Researcher: The target is a DUF2795 domain-containing protein from Paraburkholderia: MTASAIPGESIDLQIADLLSEVQFPTNKDALVDAAREAGASNEVLSMLDGMPEQDYVDIASVTRLLGSNYGPGLAG

The starting nanobody, numbered sequentially along its chain, is: QVQLVESGGALVQPGGSLRLSCAASGRTDGILVMRWYRQAPGKEREWVAYINLIDGEILYEDSVKGRFTISRDDARNTVYLQMNSLKPEDTAVYYCAALQALPYGFKKYWGQGTQVTVSS

Structure prediction before any mutation:
């Protein structure tokens, strides 16, 4: 599912948008590939590429690592 | 689940105005942002406007700045796109989209679209 990038949207929301389309468990390479295909900014790509090479079992493991303000459980 | 329903699309003359509505229903807790996109015949879908429902930030694509205004009615779970000074180039199907935070993830929703035609 492809939608154009939103100039000026926070990095946290750009990542949340990407993660809404990812099936878990996943890994760094899959996340970087998905982000590249979605046209993510170089800043987003760099953040994802800097993650440890390991399996990520859920979205929380990614958002905690990146310090996201919009991670799972935030609304509740 | 969340359902999004757009309405308000019509045929208007250049220079005219329309207000589009995007009504959200269902389990709407956790919706972070609402966005408007449009897709003209033969073109890719493009972003138009954005509202962050948490902090109130609003962004517009450059070609609509000053002509389009996004707003929200919290009581009705509805987001509006007021479109003024419409041009033939604004002709497209307009879609709303929402991003929702859930306990274990994020989910994206799209409406069915509403047709806006700007022609003499």
């Amino acid at each position: 599912m492809t939608a154009s990038a939103i100039p000026g949207e926070s990095i946290d929301l750009q990542i949340a948008d990407l993660l809404s389309e990812v099936q878990f468990p996943t890994n760094k390479d899959a996340l970087v590939d998905a982000a590249r295909e979605a046209g993510a900014s170089n800043e987003v790509l760099s953040m994802l590429d800097g993650m440890p090479e390991q399996d990520y079992v859920d979205i929380a493991s990614v958002t905690r690592l990146l310090g996201s303000n919009y991670g799972p459980g935030l609304a509740g | 689940q969340v359902q999004l329903v757009e309405s308000g699309g019509a045929l208007v003359q250049p220079g005219g105005s329309l207000r589009l509505s995007c009504a959200a229903s269902g389990r709407t807790d956790g919706i972070l942002v609402m966005r408007w996109y449009r897709q003209a015949p033969g073109k890719e879908r493009e972003w138009v406007a954005y509202i962050n429902l948490i902090d109130g930030e609003i962004l517009y694509e450059d070609s609509v700045k000053g002509r389009f205004t996004i707003s929200r009615d919290d009581a009705r779970n509805t987001v509006y796109l007021q479109m003024n000074s419409l041009k033939p180039e604004d002709t497209a199907v307009y879609y709303c989209a929402a991003l929702q935070a859930l306990p274990y993830g994020f989910k994206k929703y799209w409406g069915q679209g509403t047709q806006v035609t700007v022609s003499s």

Modeller: All structures and effects on binding here are computed predictions, not measurements.

Researcher: The first trial is K108Q, in the binder's CDR3. What happens?

Modeller: It is predicted to be very harmful. K108 forms salt bridges with the target's D17 and E21, and with glutamine no reliable binding pose emerges. These acidic residues probably need a positive partner.

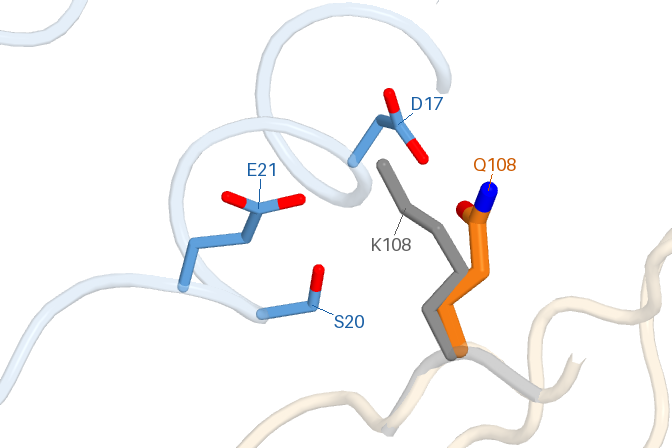
K108Q laid onto the earlier pose, with the old side chain gray, the new one orange and target D17, S20 and E21 blue. Dashes in these pictures mark polar contacts in a single prediction; some don't hold up in repeat predictions, and the text doesn't count them.

Researcher: What about F106Y, in the same loop?

Modeller: It is expected to make little difference, so the incumbent stays. F106 lies against target A16, S20, I59 and Y70 through P72. Tyrosine also reaches L19 and T63 and hydrogen-bonds to Y70's backbone. Elsewhere the binder gains packing on target M1 and Y70, but its W47 loses a backbone hydrogen bond to target S4.

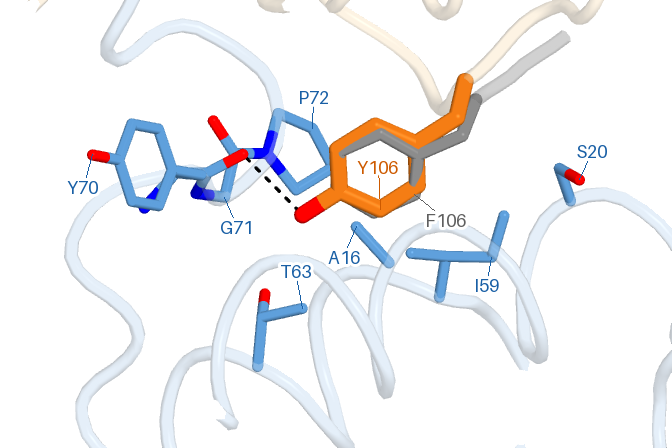
F106Y with target A16, S20, I59, T63 and Y70 through P72.

Researcher: And R35K, in CDR1?

Modeller: This is predicted to be helpful and becomes the incumbent. Lysine keeps arginine's contact with target I6 and salt bridge to D17, but gives up the bridge to E9. Binder Y50 now hydrogen-bonds to E9, while the bond from binder W47 to target S4 goes. The smaller cation may let its neighbors fit better.

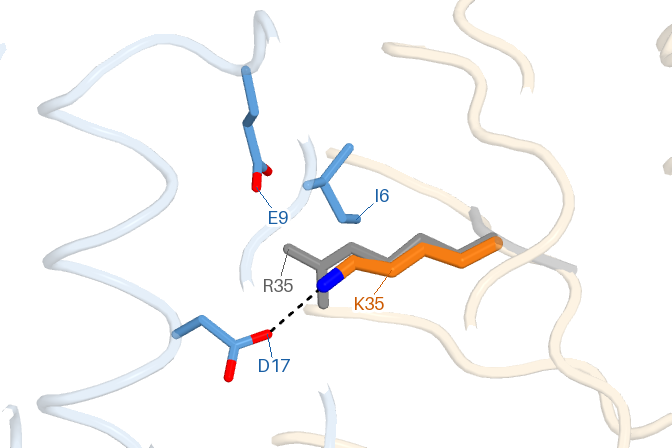
R35K with target I6, E9 and D17.

Researcher: How does L99R fare, in CDR3?

Modeller: It is expected to hurt badly. Leucine rests on A16 and D17 of a target helix, and arginine leaves no dependable pose. Despite the nearby acid, the site may be too tight for a long, charged side chain.

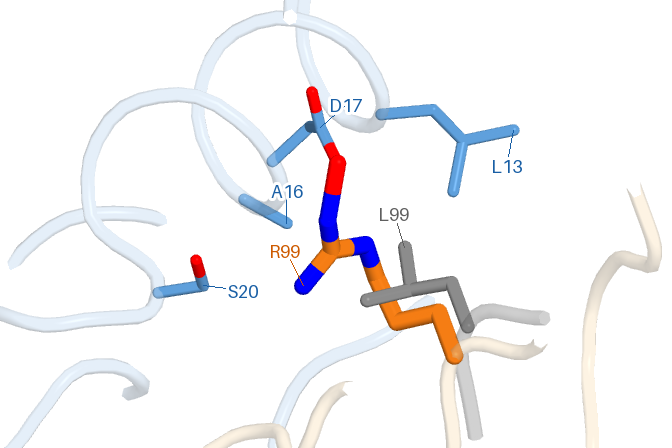
L99R with target L13, A16, D17 and S20.

Researcher: What does Y50W do in CDR2?

Modeller: It is predicted to be harmless, without benefit, so tyrosine stays. Tryptophan likewise meets target I6 and hydrogen-bonds to E9, and adds contact with L13. Either aromatic donor seems adequate.

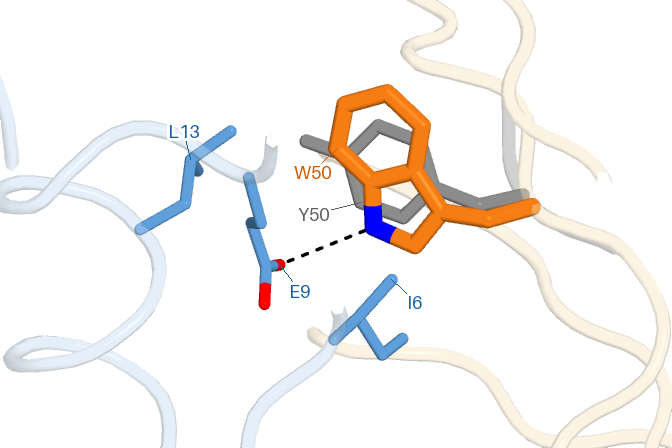
Y50W with target I6, E9 and L13.

Researcher: And Y104T, in CDR3?

Modeller: Little effect is expected, and the incumbent stands. Tyrosine only grazes target I59 and P72, and threonine only I59, so the ring probably contributes little. A backbone hydrogen bond between binder P103 and target G73 disappears at no evident cost.

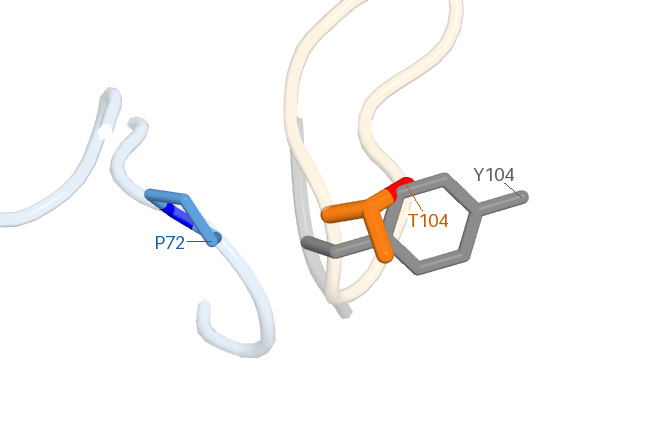
Y104T with target P72.

Researcher: What comes of I54D, in CDR2?

Modeller: The change is predicted to be neutral and is not kept. A glancing contact with target Y70 becomes a hydrogen bond, while binder P103 loses its bond to target G73. The cost of stripping water from aspartate may offset the new bond.

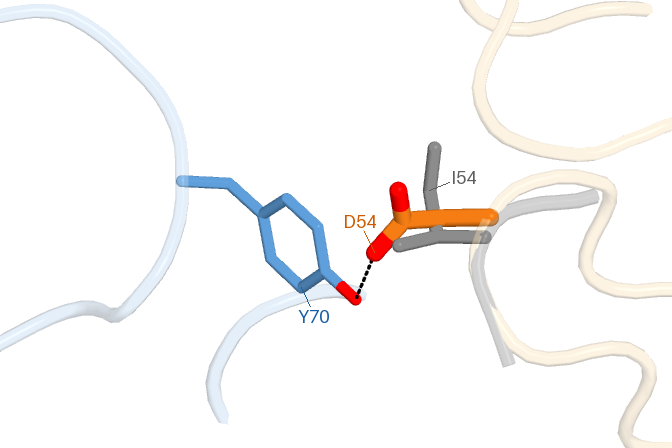
I54D with target Y70.

Researcher: How about L32W, in CDR1?

Modeller: That is predicted to be severely harmful. Leucine nestles against target L13 and Y70, whereas the tryptophan variant cannot be placed with confidence. The ring is probably too bulky there.

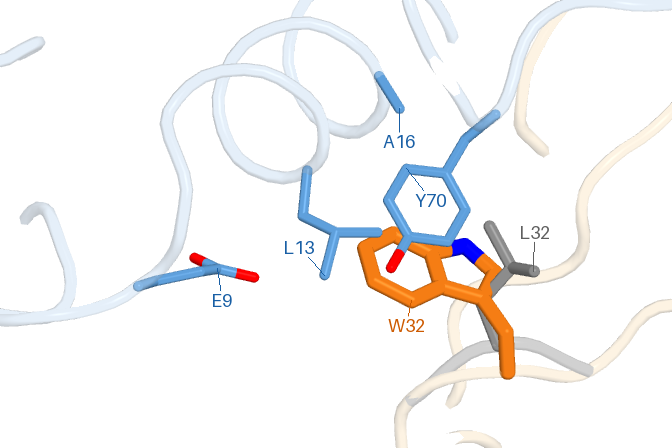
L32W laid onto the earlier pose, with target E9, L13, A16 and Y70.

Researcher: What does F106Y do with K35 in place?

Modeller: Here it is expected to help, and it joins the incumbent. Tyrosine keeps phenylalanine's contacts and adds target L19, T63 and P72. Binder I54 settles against target Y70, though binder P103 loses its bond to target G73. Broader packing may account for the gain, but the contacts don't explain why similar packing brings none in the earlier trial.

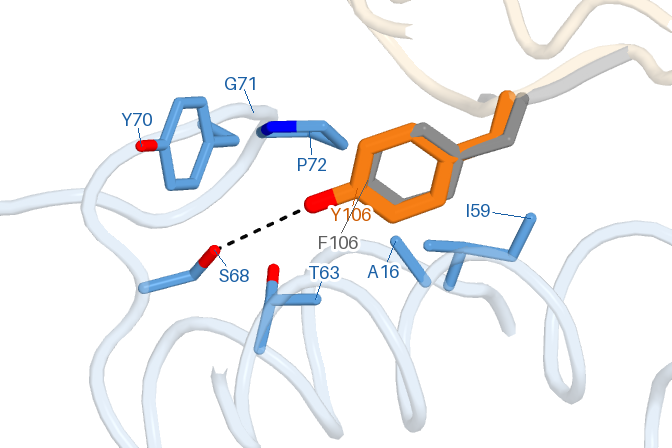
F106Y with target A16, I59, T63, S68 and Y70 through P72.

Researcher: And A101L, in CDR3?

Modeller: It is predicted to be helpful and is carried forward. Alanine scarcely reaches target Y70, while leucine packs against Y70 and P72. Covering these rings with a larger nonpolar side chain plausibly outweighs binder Y106's lost contact with target G71.

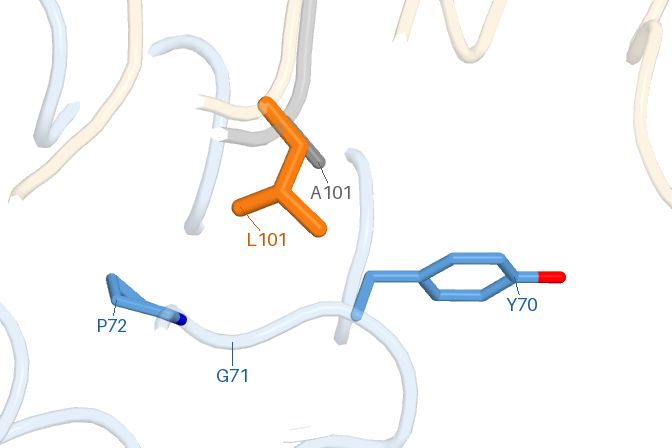
A101L with target Y70, G71 and P72.

Researcher: What about I54V, in CDR2?

Modeller: It is expected neither to help nor to hurt, so isoleucine remains. Valine leans on target Y70 too, suggesting that the extra carbon is dispensable.

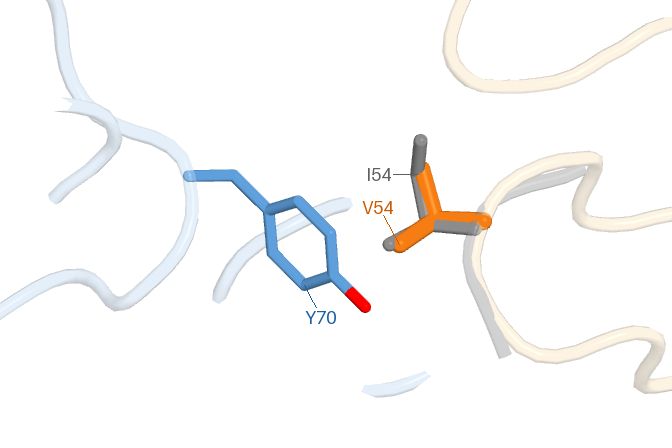
I54V with target Y70.

Researcher: How does K35N fare, in CDR1?

Modeller: The prediction is that it is very harmful. Lysine contacts target I6 and pairs with D17, but asparagine yields no trustworthy pose. A short, neutral amide cannot replace that salt bridge, which is the likely reason.

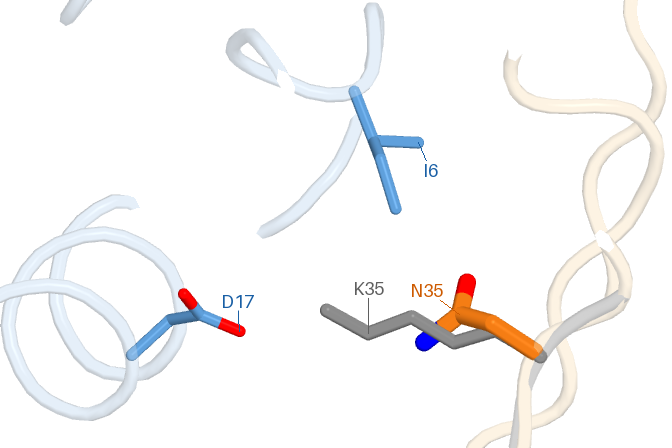
K35N laid onto the earlier pose, with target I6 and D17.

Researcher: And L102T, in CDR3?

Modeller: This is expected to hurt. Either residue merely brushes target P72, but neighboring binder L101 loses its packing against target Y70. L102 may matter indirectly, by shaping the loop.

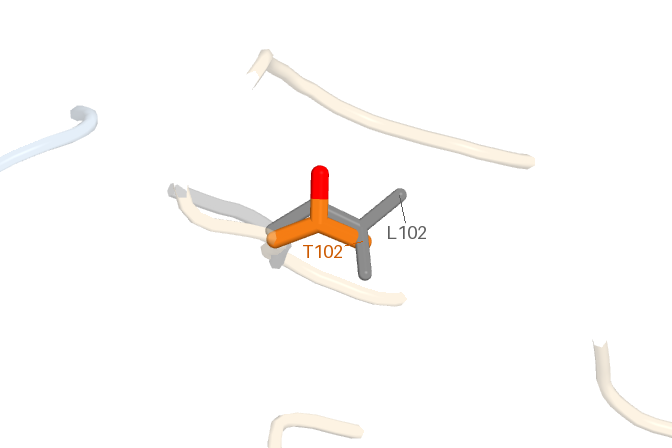
L102T, with no target residue close enough to draw.

Researcher: What does E57L do in CDR2?

Modeller: It is predicted to be harmless but no improvement, so it is not adopted. Glutamate and leucine each just skim target G8, probably too lightly for their chemistry to matter.

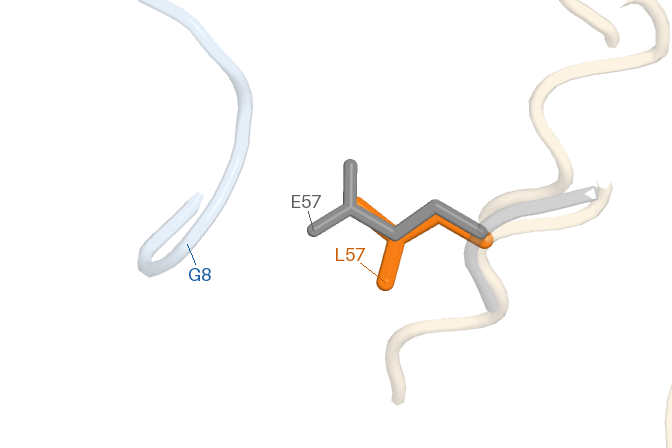
E57L with target G8.

Researcher: What about K35I, in CDR1?

Modeller: It is expected to hurt greatly, and no convincing pose is found. Isoleucine might suit lysine's nonpolar neighbor, target I6, but offers D17 no charge. With arginine workable and asparagine also failing, this position appears to need a cation.

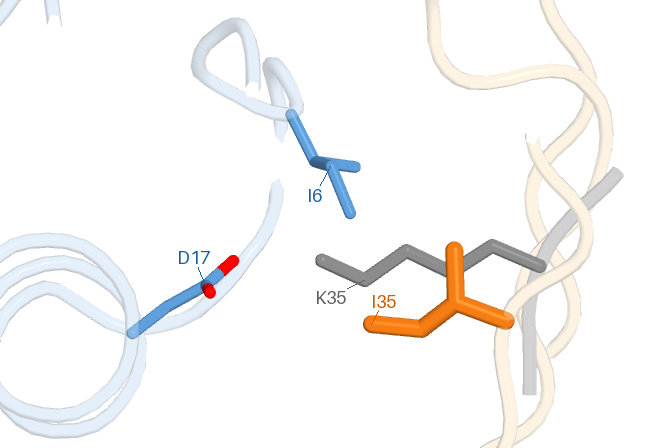
K35I laid onto the earlier pose, with target I6 and D17.

Researcher: And L59K, in CDR2?

Modeller: This change is predicted to be highly harmful. Leucine lies on target G8 and E9, while lysine hardly meets G8. Binder K35 gains a salt bridge to E9, but binder Y50 loses its hydrogen bond there, and binder V33 comes off target L13. The new ion pair apparently cannot repay the disrupted fit.

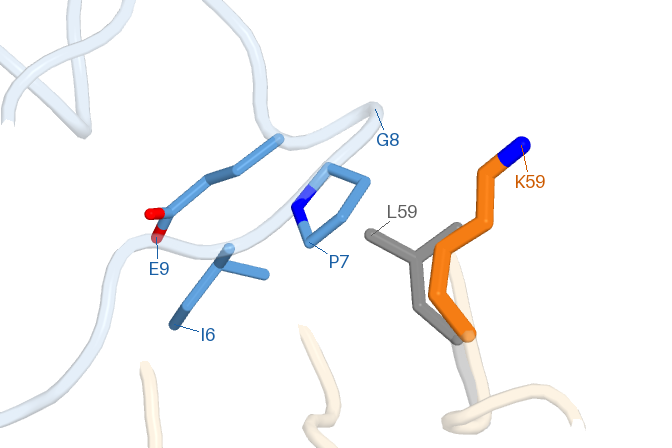
L59K with target I6, P7, G8 and E9.

Researcher: How about Y104D, in CDR3?

Modeller: No real difference is expected, and the incumbent holds. Of tyrosine's faint contacts with target I59 and P72, aspartate retains P72, and binder E44 picks up target M1. As with threonine, the position looks tolerant.

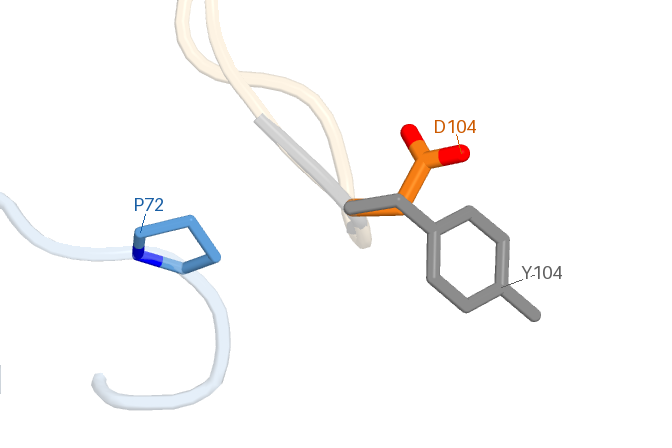
Y104D with target P72.

Researcher: Which design is best overall?

Modeller: The one carrying R35K, F106Y and A101L. It has a confidently modelled interface and is predicted to bind far better than the start: QVQLVESGGALVQPGGSLRLSCAASGRTDGILVMKWYRQAPGKEREWVAYINLIDGEILYEDSVKGRFTISRDDARNTVYLQMNSLKPEDTAVYYCAALQLLPYGYKKYWGQGTQVTVSS

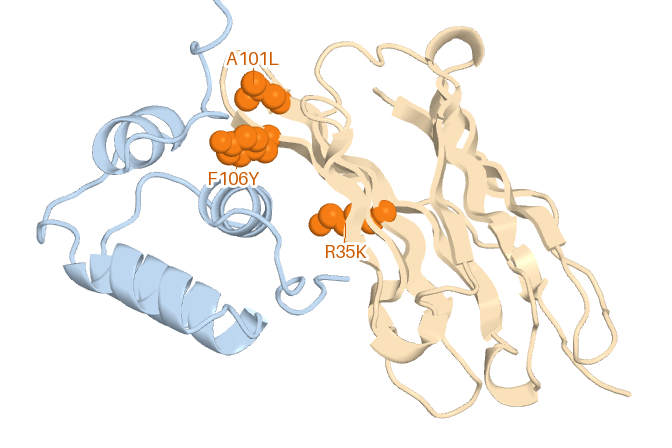
The final complex, with the target pale blue, the binder pale orange and the R35K, A101L and F106Y side chains as orange spheres.

Researcher: So what does this target want from a binder?

Modeller: The predictions favor positive charge at binder position 35, preferably lysine, facing target D17, and at 108, facing D17 and E21. Around these they favor leucines: 32 against target L13 and Y70, 59 against G8 and E9, 99 against A16 and D17, and 101 against Y70 and P72, perhaps supported by binder L102. Tyrosine suits 106, spanning the target's helices and Y70, and an aromatic hydrogen-bond donor suits 50, beside target E9.

Binder positions 54, 57 and 104 tolerate the changes tried. The predictions argue against removing the charge at 35 or 108, putting a cation at 59 or 99, crowding 32 with a large ring, or swapping L102 for threonine.